# A Nanobody Against the Bacterial UvrC Protein: Reading an Interface Mutation by Mutation

## The two sequences and the site

The target is a stretch of excinuclease ABC subunit C (UvrC), a bacterial protein that cuts damaged DNA during nucleotide excision repair.

Target sequence: MYYVYLIRSDAHAAQRYVGFTTDLKKRLAAHNAGKSLHTAKYRPWSLVSYHAFADKRRAQEFEHYLKSGSGKAFANKRFW

The binder is a nanobody of 124 residues, numbered sequentially along the chain.

Starting nanobody: QVQLQESGGGLEQAGDSLRLSCAASGLTSSRYNGGWFRQAPGKEREFVAYISRFGGSIYYTNSVKGRFTISRDNAKNTVYLQMNSLKPEDTAVYYCARRVFYSGGGGGIGPIYWGQGTQVTVSS

Co-folded model of the target and the binder:
Amino acid sequence: MYYVYLIRSDAHAAQRYVGFTTDLKKRLAAHNAGKSLHTAKYRPWSLVSYHAFADKRRAQEFEHYLKSGSGKAFANKRFW
Amino acid sequence: QVQLQESGGGLEQAGDSLRLSCAASGLTSSRYNGGWFRQAPGKEREFVAYISRFGGSIYYTNSVKGRFTISRDNAKNTVYLQMNSLKPEDTAVYYCARRVFYSGGGGGIGPIYWGQGTQVTVSS
């Protein structure tokens, strides 16, 4: 399975991150251990939502969409 | 009403130890991530220590690693911060926090609660 996940900083509520992974628990642990440059500063992170796909391409398309202008507006209304 | 109350702060000498406690009232669920944060005058609140609800995963900011230990006691509904080898740089107001999760799925994020803060002052 391929996952697109949304995480939010516990201490910095405006800090949000959209990512892609095949192992959600391992990836969230890596963020909170400070192993990712983009997220280390705003630890700790909590999982808001995740979306599982059987098809890698569909997952990557959804990640790209959520990072686009229209996808951000959608996510602000539906997920965050 | 959910309330978090820190206790155990005070004035210490460099090299001393201190134990902070964060007791919750109005919240009986063990489904939470617990954390300690600190804020020195004129600075942003910074992450100190964190304990997740999954498997007890524990993380520290680098400056306290090896000196501070976070733990939780579910029977007492309390999260602790053991602070050893205190330094003047540890001087701050310390806040506890809990990110609660609703039962069920992995996306059941709930509110975050903050304590009022307890002062820790370390003199050289």

Both the structures and the binding outcomes below are computed, by scoring interfaces that a model generated; none is measured.

The site on the target combines three surfaces. A helical face offers Leu24, Lys25, Leu28 and Asn32. Strands supply Arg8, Ser9 and the run from Trp45 to Val48, with Tyr50 nearby. Loops add Asp10, Ala11, His12, Arg43 and Pro44. The site is therefore largely apolar, with charge at Asp10, Arg8, Lys25 and Arg43.

In the starting model, binder framework residues Phe37 and Phe47 cover target Pro44, with Phe37 also on Ala11 and Phe47 on Arg43. In CDR2, Tyr50 rests on Pro44 and Tyr59 on Asn32 and Ala33. In CDR3, Arg99 forms a salt bridge with Asp10 despite the nearby like charge of Arg8, Ile109 covers Val48, and Ile112 meets Asp10. Framework Trp114 touches Ala11. This nanobody is the first current lead.

## Tyr50Gln

The mutation Tyr50Gln, in CDR2, is predicted to impair binding, so the current lead stays. Tyr50 lies against the target's Pro44, whereas Gln50 has no reliably modelled contacts. A likely reason is that a polar, non-aromatic chain covers proline less well than a ring.

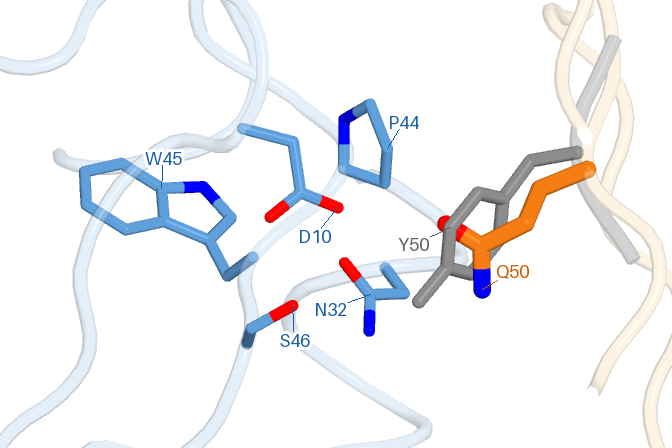
Tyr50Gln near target Asp10, Asn32, Pro44, Trp45 and Ser46, with the old side chain gray, the new one orange and the target's residues blue. Only one of the repeated predictions is pictured each time, with dashes for its possible hydrogen bonds; only those that persist from model to model count as bonds in the text.

## Tyr50His, Arg99Asn and Ile109Tyr

This mutant changes CDR2 once and CDR3 twice, and is predicted to be strongly deleterious; it is dropped. At stake are Tyr50's packing on Pro44, Arg99's salt bridge with Asp10 and Ile109's contact with Val48. The new interface is not modelled confidently. Asparagine carries no charge to pair with Asp10, which may contribute, but the three effects cannot be separated.

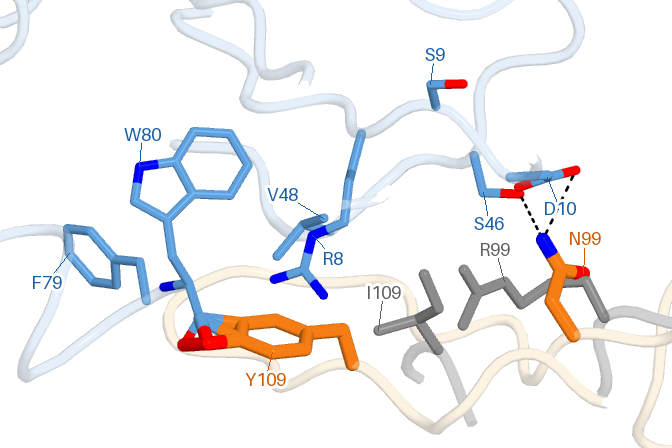
Arg99Asn and Ile109Tyr near target Arg8, Ser9, Asp10, Ser46, Val48, Phe79 and Trp80.

## Asn33Leu, Tyr59Pro and Gly107Tyr

One mutation falls in each CDR, and predicted affinity is lower for the trio, which is not kept. In the current lead Tyr59 packs against target Asn32 and Ala33, while Asn33 and Gly107 make only marginal contact with Ser46 and Val48. Proline's smaller, non-aromatic side chain may cover the helix less well, though the uncertain model leaves the blame unassigned.

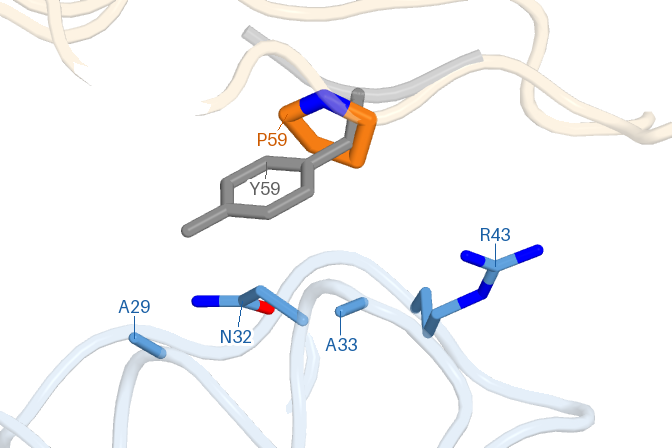
Tyr59Pro, laid onto the earlier design's pose, near target Ala29, Asn32, Ala33 and Arg43.

## Ile109Trp

In CDR3, Ile109Trp is predicted to be severely damaging, and the current lead is unchanged. Ile109 sits on the target's Val48, one branched aliphatic side chain against another. Tryptophan is also apolar but much bulkier, so size is the likelier problem; its own placement remains unclear.

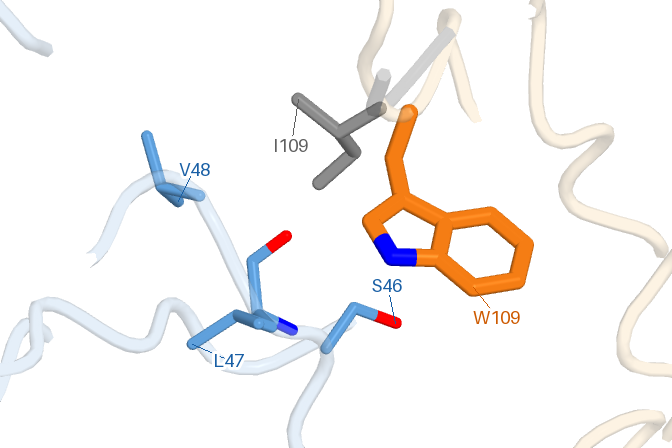
Ile109Trp, laid onto the earlier design's pose, near target Ser46, Leu47 and Val48.

## Tyr102Pro, Gly107Ser and Ile109Gly

These three CDR3 mutations are together predicted to be harmful, and none is carried forward. Tyr102 has no lasting contact with the target and Gly107 only grazes Val48, but Ile109 packs on Val48. Glycine has no side chain to replace that packing, a plausible factor in a result that the trio shares.

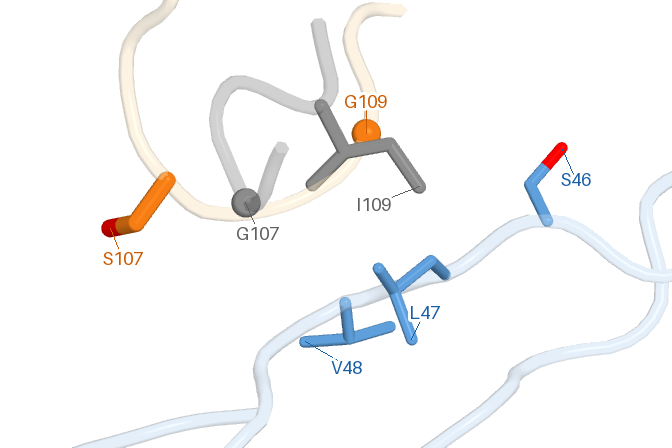
Ile109Gly and Gly107Ser near target Ser46, Leu47 and Val48.

## Tyr59Phe, Gly106Asp and Ile109His

Binding is predicted to be greatly impaired by this combination of one CDR2 and two CDR3 mutations, so it is set aside. Tyr59 covers Asn32 and Ala33, Gly106 lightly meets Leu47 and Tyr50 of the target, and Ile109 covers Val48. Aspartate and histidine bring polarity to an apolar patch, a possible cause, but no dependable pose shows which mutation matters most.

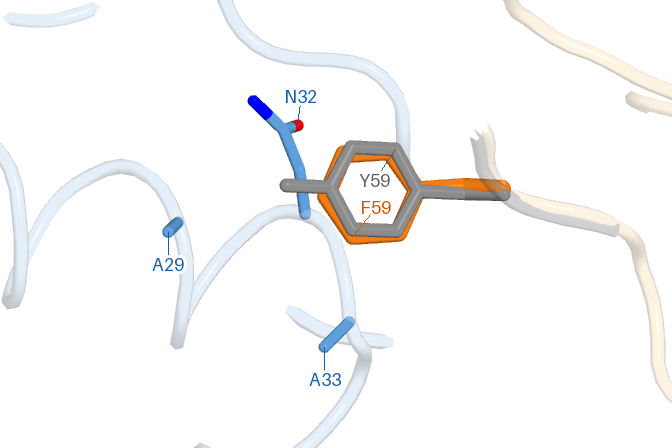
Tyr59Phe, laid onto the earlier design's pose, near target Ala29, Asn32 and Ala33.

## Tyr50Pro

Tyr50Pro is predicted to be disadvantageous, and tyrosine remains in the current lead. Proline is apolar, as glutamine is not, yet it too fares worse against target Pro44. Both substitutions remove the aromatic ring, which may be the common cause. The mutant's contacts are not confidently resolved.

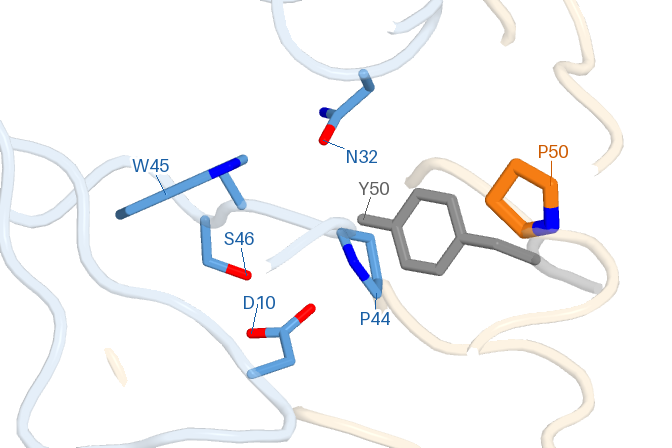
Tyr50Pro near target Asp10, Asn32, Pro44, Trp45 and Ser46.

## Ile109Gly

Here the glycine mutation is made alone. Ile109Gly is predicted to be deleterious, and the current lead holds. With no other change present, the result supports a role for the isoleucine side chain, whose packing on Val48 glycine cannot reproduce. The mutant's interface is otherwise uncertain.

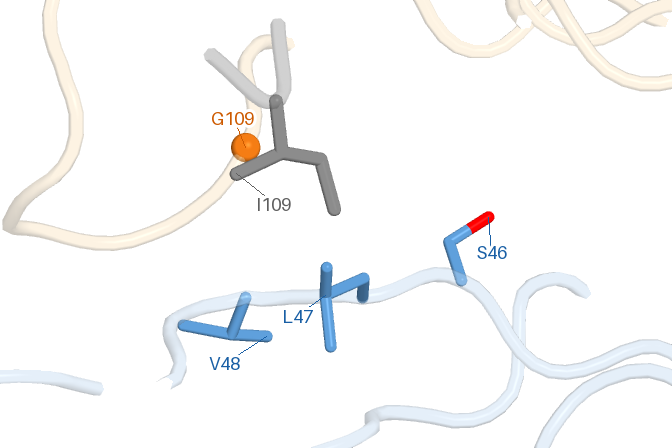
Ile109Gly near target Ser46, Leu47 and Val48.

## Ile109Gln

For Ile109Gln, predicted affinity is lower, and isoleucine is retained. Glutamine has length enough to reach across the surface, but its polar end is probably a poor match for the target's Val48. No firm contact is modelled for it.

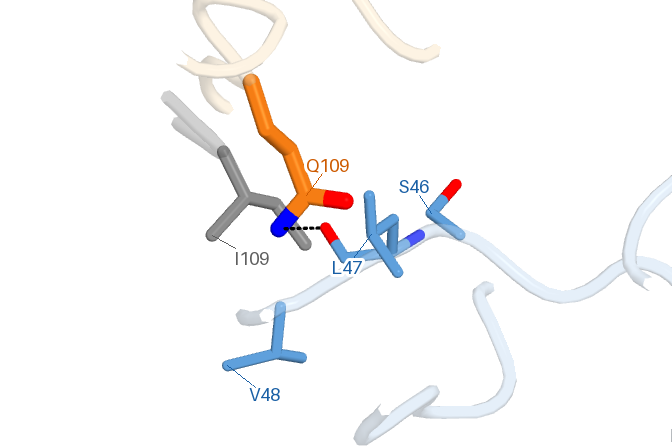
Ile109Gln near target Ser46, Leu47 and Val48.

## Gly106Leu

Gly106Leu, in CDR3, is predicted to improve binding and becomes the current lead. Gly106 only brushes Leu47 and Tyr50 of the target; Leu106 instead packs on Leu24 and Lys25 of the helical face. The gain probably reflects added apolar surface. Binder Tyr50 also picks up packing on target Asn32.

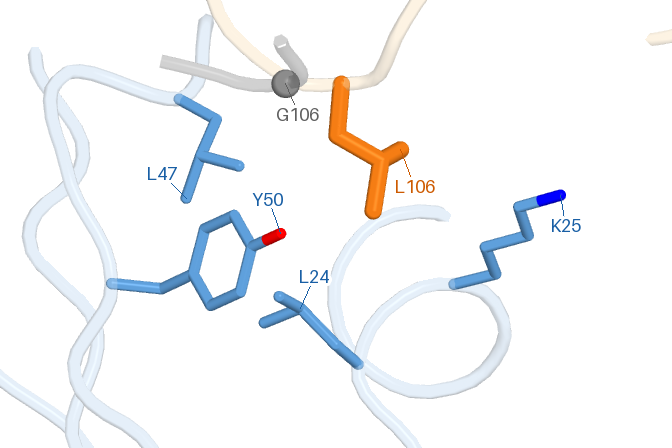
Gly106Leu near target Leu24, Lys25, Leu47 and Tyr50.

## Phe101Tyr, Leu106Ala and Ile112Leu

This CDR3 trio is predicted to be beneficial, and all three mutations enter the current lead. Phe101 merely grazes Ser46, whereas Tyr101 packs on Leu47 and hydrogen-bonds to its backbone. Ala106 gives up the contacts with Leu24 and Lys25, and Leu112 keeps the packing on Asp10. Elsewhere, Asn33 gains a hydrogen bond to Ser46, and Tyr50 gains bonds to Asp10 and Ser46 while losing Asn32; Trp114 loses Ala11. The added polar contacts may outweigh the losses, but the trio shares the credit.

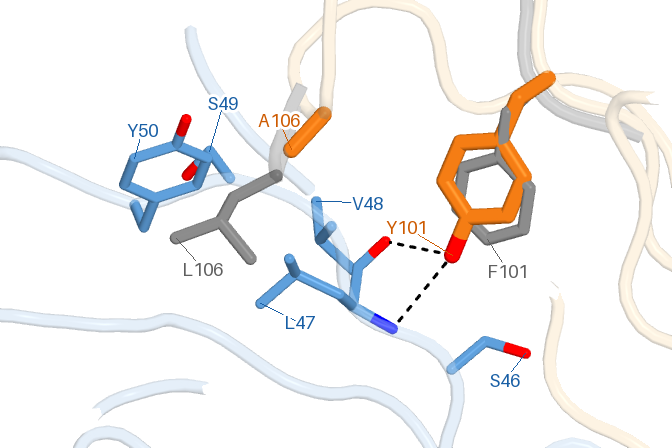
Leu106Ala and Phe101Tyr, with the old binder laid onto the new pose, near target Ser46, Leu47, Val48, Ser49 and Tyr50.

## Tyr50Asp

Tyr50Asp is predicted to be highly damaging, so the current lead keeps its tyrosine. Tyr50 now packs on Pro44 and hydrogen-bonds to Asp10 and Ser46. Aspartate removes the ring and places a negative charge near the target's own Asp10, where repulsion is likely. Its pose is not confident.

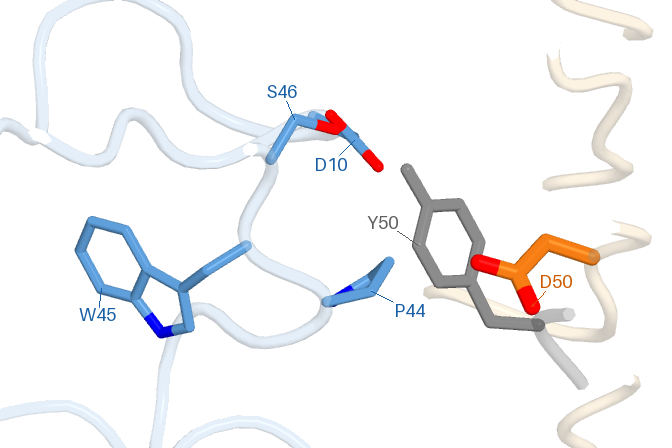
Tyr50Asp near target Asp10, Pro44, Trp45 and Ser46.

## Phe54Leu, Tyr59Glu and Arg99Lys

Two CDR2 mutations and one in CDR3 make a mutant that is predicted to be extremely harmful, and it is discarded. In the current lead Phe54 packs on Leu28 and Leu47, Tyr59 on Ala29, Asn32 and Ala33, and Arg99 on Ser46 while pairing with Asp10. Lysine keeps the positive charge, so charge loss at 99 cannot be the explanation. The lack of a dependable pose leaves the cause open.

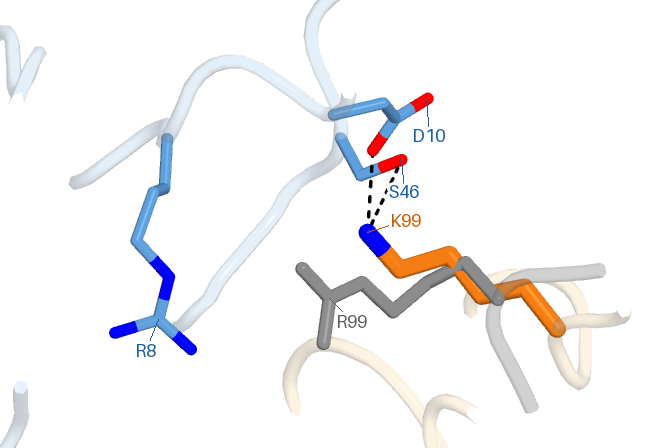
Arg99Lys near target Arg8, Asp10 and Ser46.

## Asn33Ser, Tyr50Asn and Ser57Phe

Predicted affinity is lower for this mutant of CDR1 and CDR2, which does not replace the current lead. Ser33 bonds to Asp10 instead of Ser46. Asn50 still packs on Pro44 but lacks Tyr50's hydrogen bonds to Asp10 and Ser46, and Phe57 finds no stable partner. The pose shifts: Phe54 loses Leu28 and Leu47, while Thr61 gains a bond to Arg43 and Arg99 one to the backbone of Asp10. Lost apolar cover is a plausible cause, though not one traceable to a single mutation.

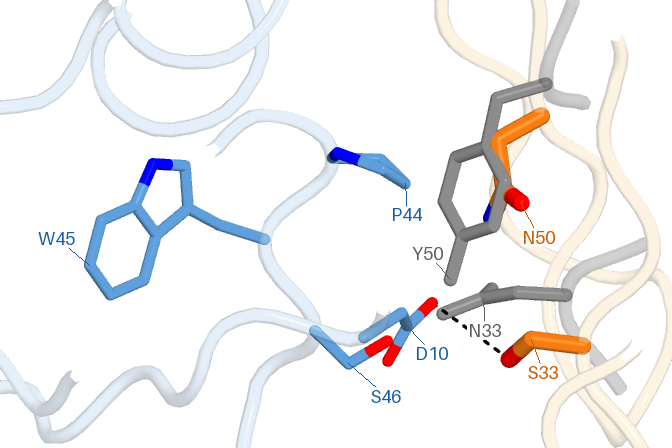
Tyr50Asn and Asn33Ser near target Asp10, Pro44, Trp45 and Ser46.

## Ser52Leu, Gly55Ala and Tyr59Ile

These three CDR2 mutations are together predicted to be highly advantageous, and they form the new current lead. Ser52 has no steady partner, but Leu52 packs on Asn32. Ala55, like Gly55, just touches Lys25. Ile59 keeps Asn32, gives up Ala29 and Ala33, and gains Pro44. Tyr50 adds packing on Asp10 but loses its bond to Ser46. Extra aliphatic surface may explain the large gain, which belongs to the set.

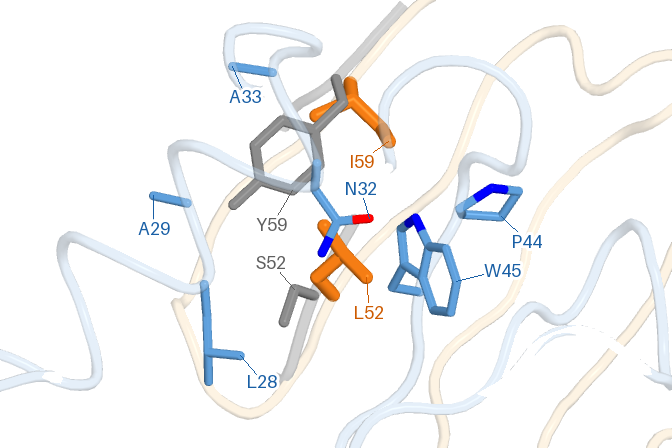
Tyr59Ile and Ser52Leu near target Leu28, Ala29, Asn32, Ala33, Pro44 and Trp45.

## Ser103Arg

Ser103Arg, in CDR3, is predicted to be neutral, and the current lead is left as it was. Neither serine nor arginine makes a steady contact with the target, which fits the lack of effect. Ala106 gains packing on Leu47, without evident benefit.

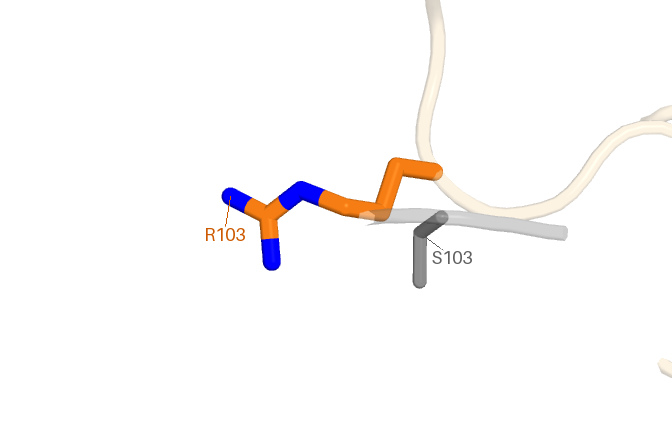
Ser103Arg, with no target residue close enough to be drawn.

## Tyr50His, Ile59Lys and Tyr101Asn

This mutant is predicted to bind far less well, and the current lead stands. The residues replaced are Tyr50, which packs on Asp10 and Pro44 and bonds to Asp10; Ile59, which packs on Asn32 and Pro44; and Tyr101, which packs on Leu47 and bonds to its backbone. All three replacements are more polar and offer less apolar surface, a probable shared weakness, but no clear pose divides the effect.

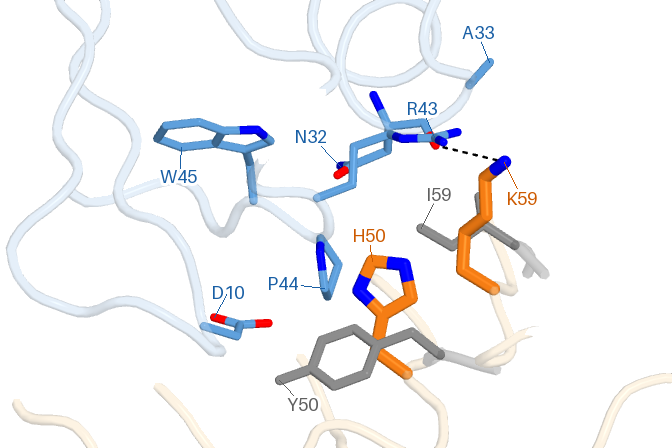
Tyr50His and Ile59Lys near target Asp10, Asn32, Ala33, Arg43, Pro44 and Trp45.

## Ile59Glu

Ile59Glu alone is predicted to be detrimental, and isoleucine stays. Glu59 still packs on Asn32 and reaches Ala33, but loses Pro44. Ala106 meanwhile gains Leu47 and Ser49, which evidently does not compensate. A charged group is probably ill-suited to this mostly apolar contact.

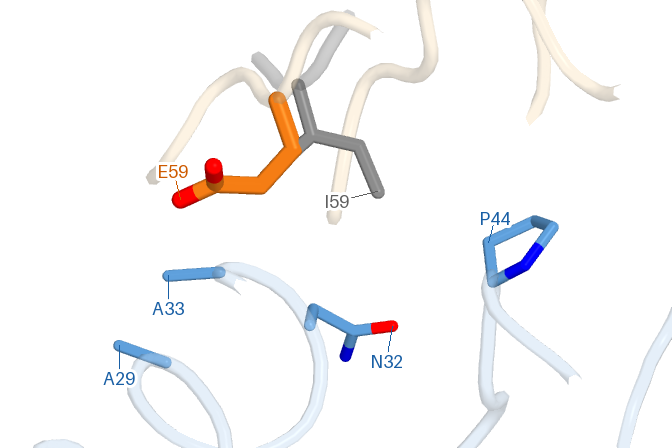
Ile59Glu near target Ala29, Asn32, Ala33 and Pro44.

## Asn33Tyr, Tyr50Phe and Gly107Ser

With one mutation in each CDR, this mutant is predicted to be profoundly deleterious and is not adopted. Tyr33 loses Asn33's hydrogen bond to Ser46. Phe50 keeps its packing on Asp10 and Pro44 but not the bond to Asp10, and Ser107 still only skims Val48. Arg99 also loses packing on Asp10, and Tyr101 both its contacts with Leu47. Lost polar contacts probably contribute, in unknown proportions.

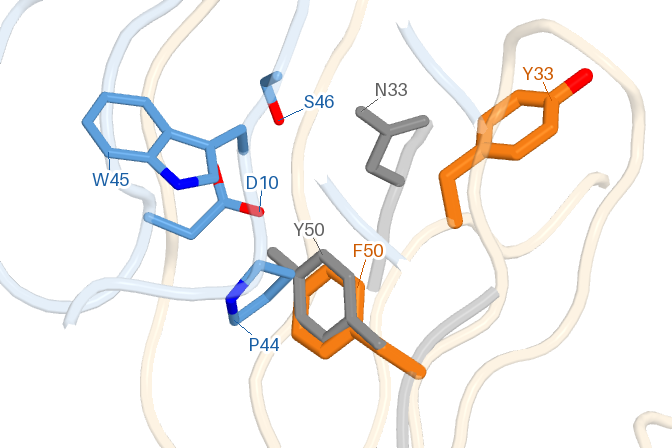
Tyr50Phe and Asn33Tyr near target Asp10, Pro44, Trp45 and Ser46.

## The final design

The best design overall is the mutant that introduced Leu52, Ala55 and Ile59, which also carries Tyr101, Ala106 and Leu112. It is predicted to bind far better than the starting nanobody, through a confidently modelled interface.

Final nanobody: QVQLQESGGGLEQAGDSLRLSCAASGLTSSRYNGGWFRQAPGKEREFVAYILRFAGSIIYTNSVKGRFTISRDNAKNTVYLQMNSLKPEDTAVYYCARRVYYSGGAGGIGPLYWGQGTQVTVSS

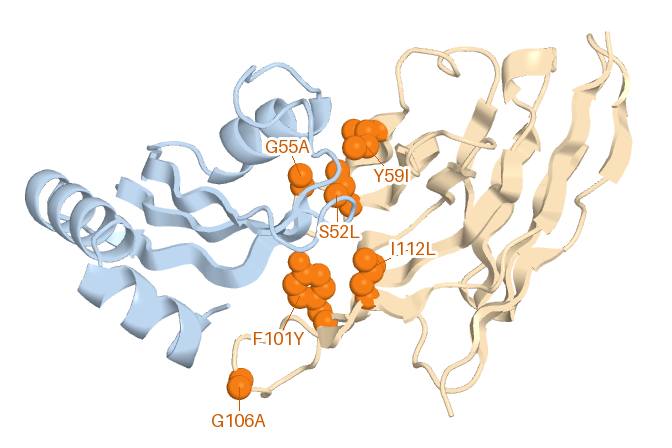
The whole final complex, with the target pale blue, the binder pale orange and the side chains that differ from the start shown as orange spheres.

## What this target wants from a binder

The predictions favor an apolar surface with a few well-placed polar contacts. Around target Pro44, they favor tyrosine at binder position 50: every replacement tried fares worse, and glutamine, proline and aspartate do so alone. Its ring and its hydrogen bond to Asp10 both appear useful. Framework Phe37 and Phe47 complete the cover but are never varied.

Against Val48, position 109 favors isoleucine: glycine, glutamine and tryptophan each lose alone, so both polarity and excess bulk are best avoided. Toward the helix, aliphatic side chains at 52 and 59 suit Asn32 and its surroundings, though their gain arrives jointly with Ala55. Glutamate at 59 is disfavored even alone. Phe54 spans Leu24, Lys25, Leu28 and Leu47, and its one replacement is tested only in company.

Tyr101, for Leu47, and Asn33, for Ser46, look valuable, as does Arg99 opposite Asp10, but their evidence comes from combined mutations. At 106, leucine improves on glycine, yet alanine also serves within a winning trio. Position 103 seems free to vary, at least to arginine.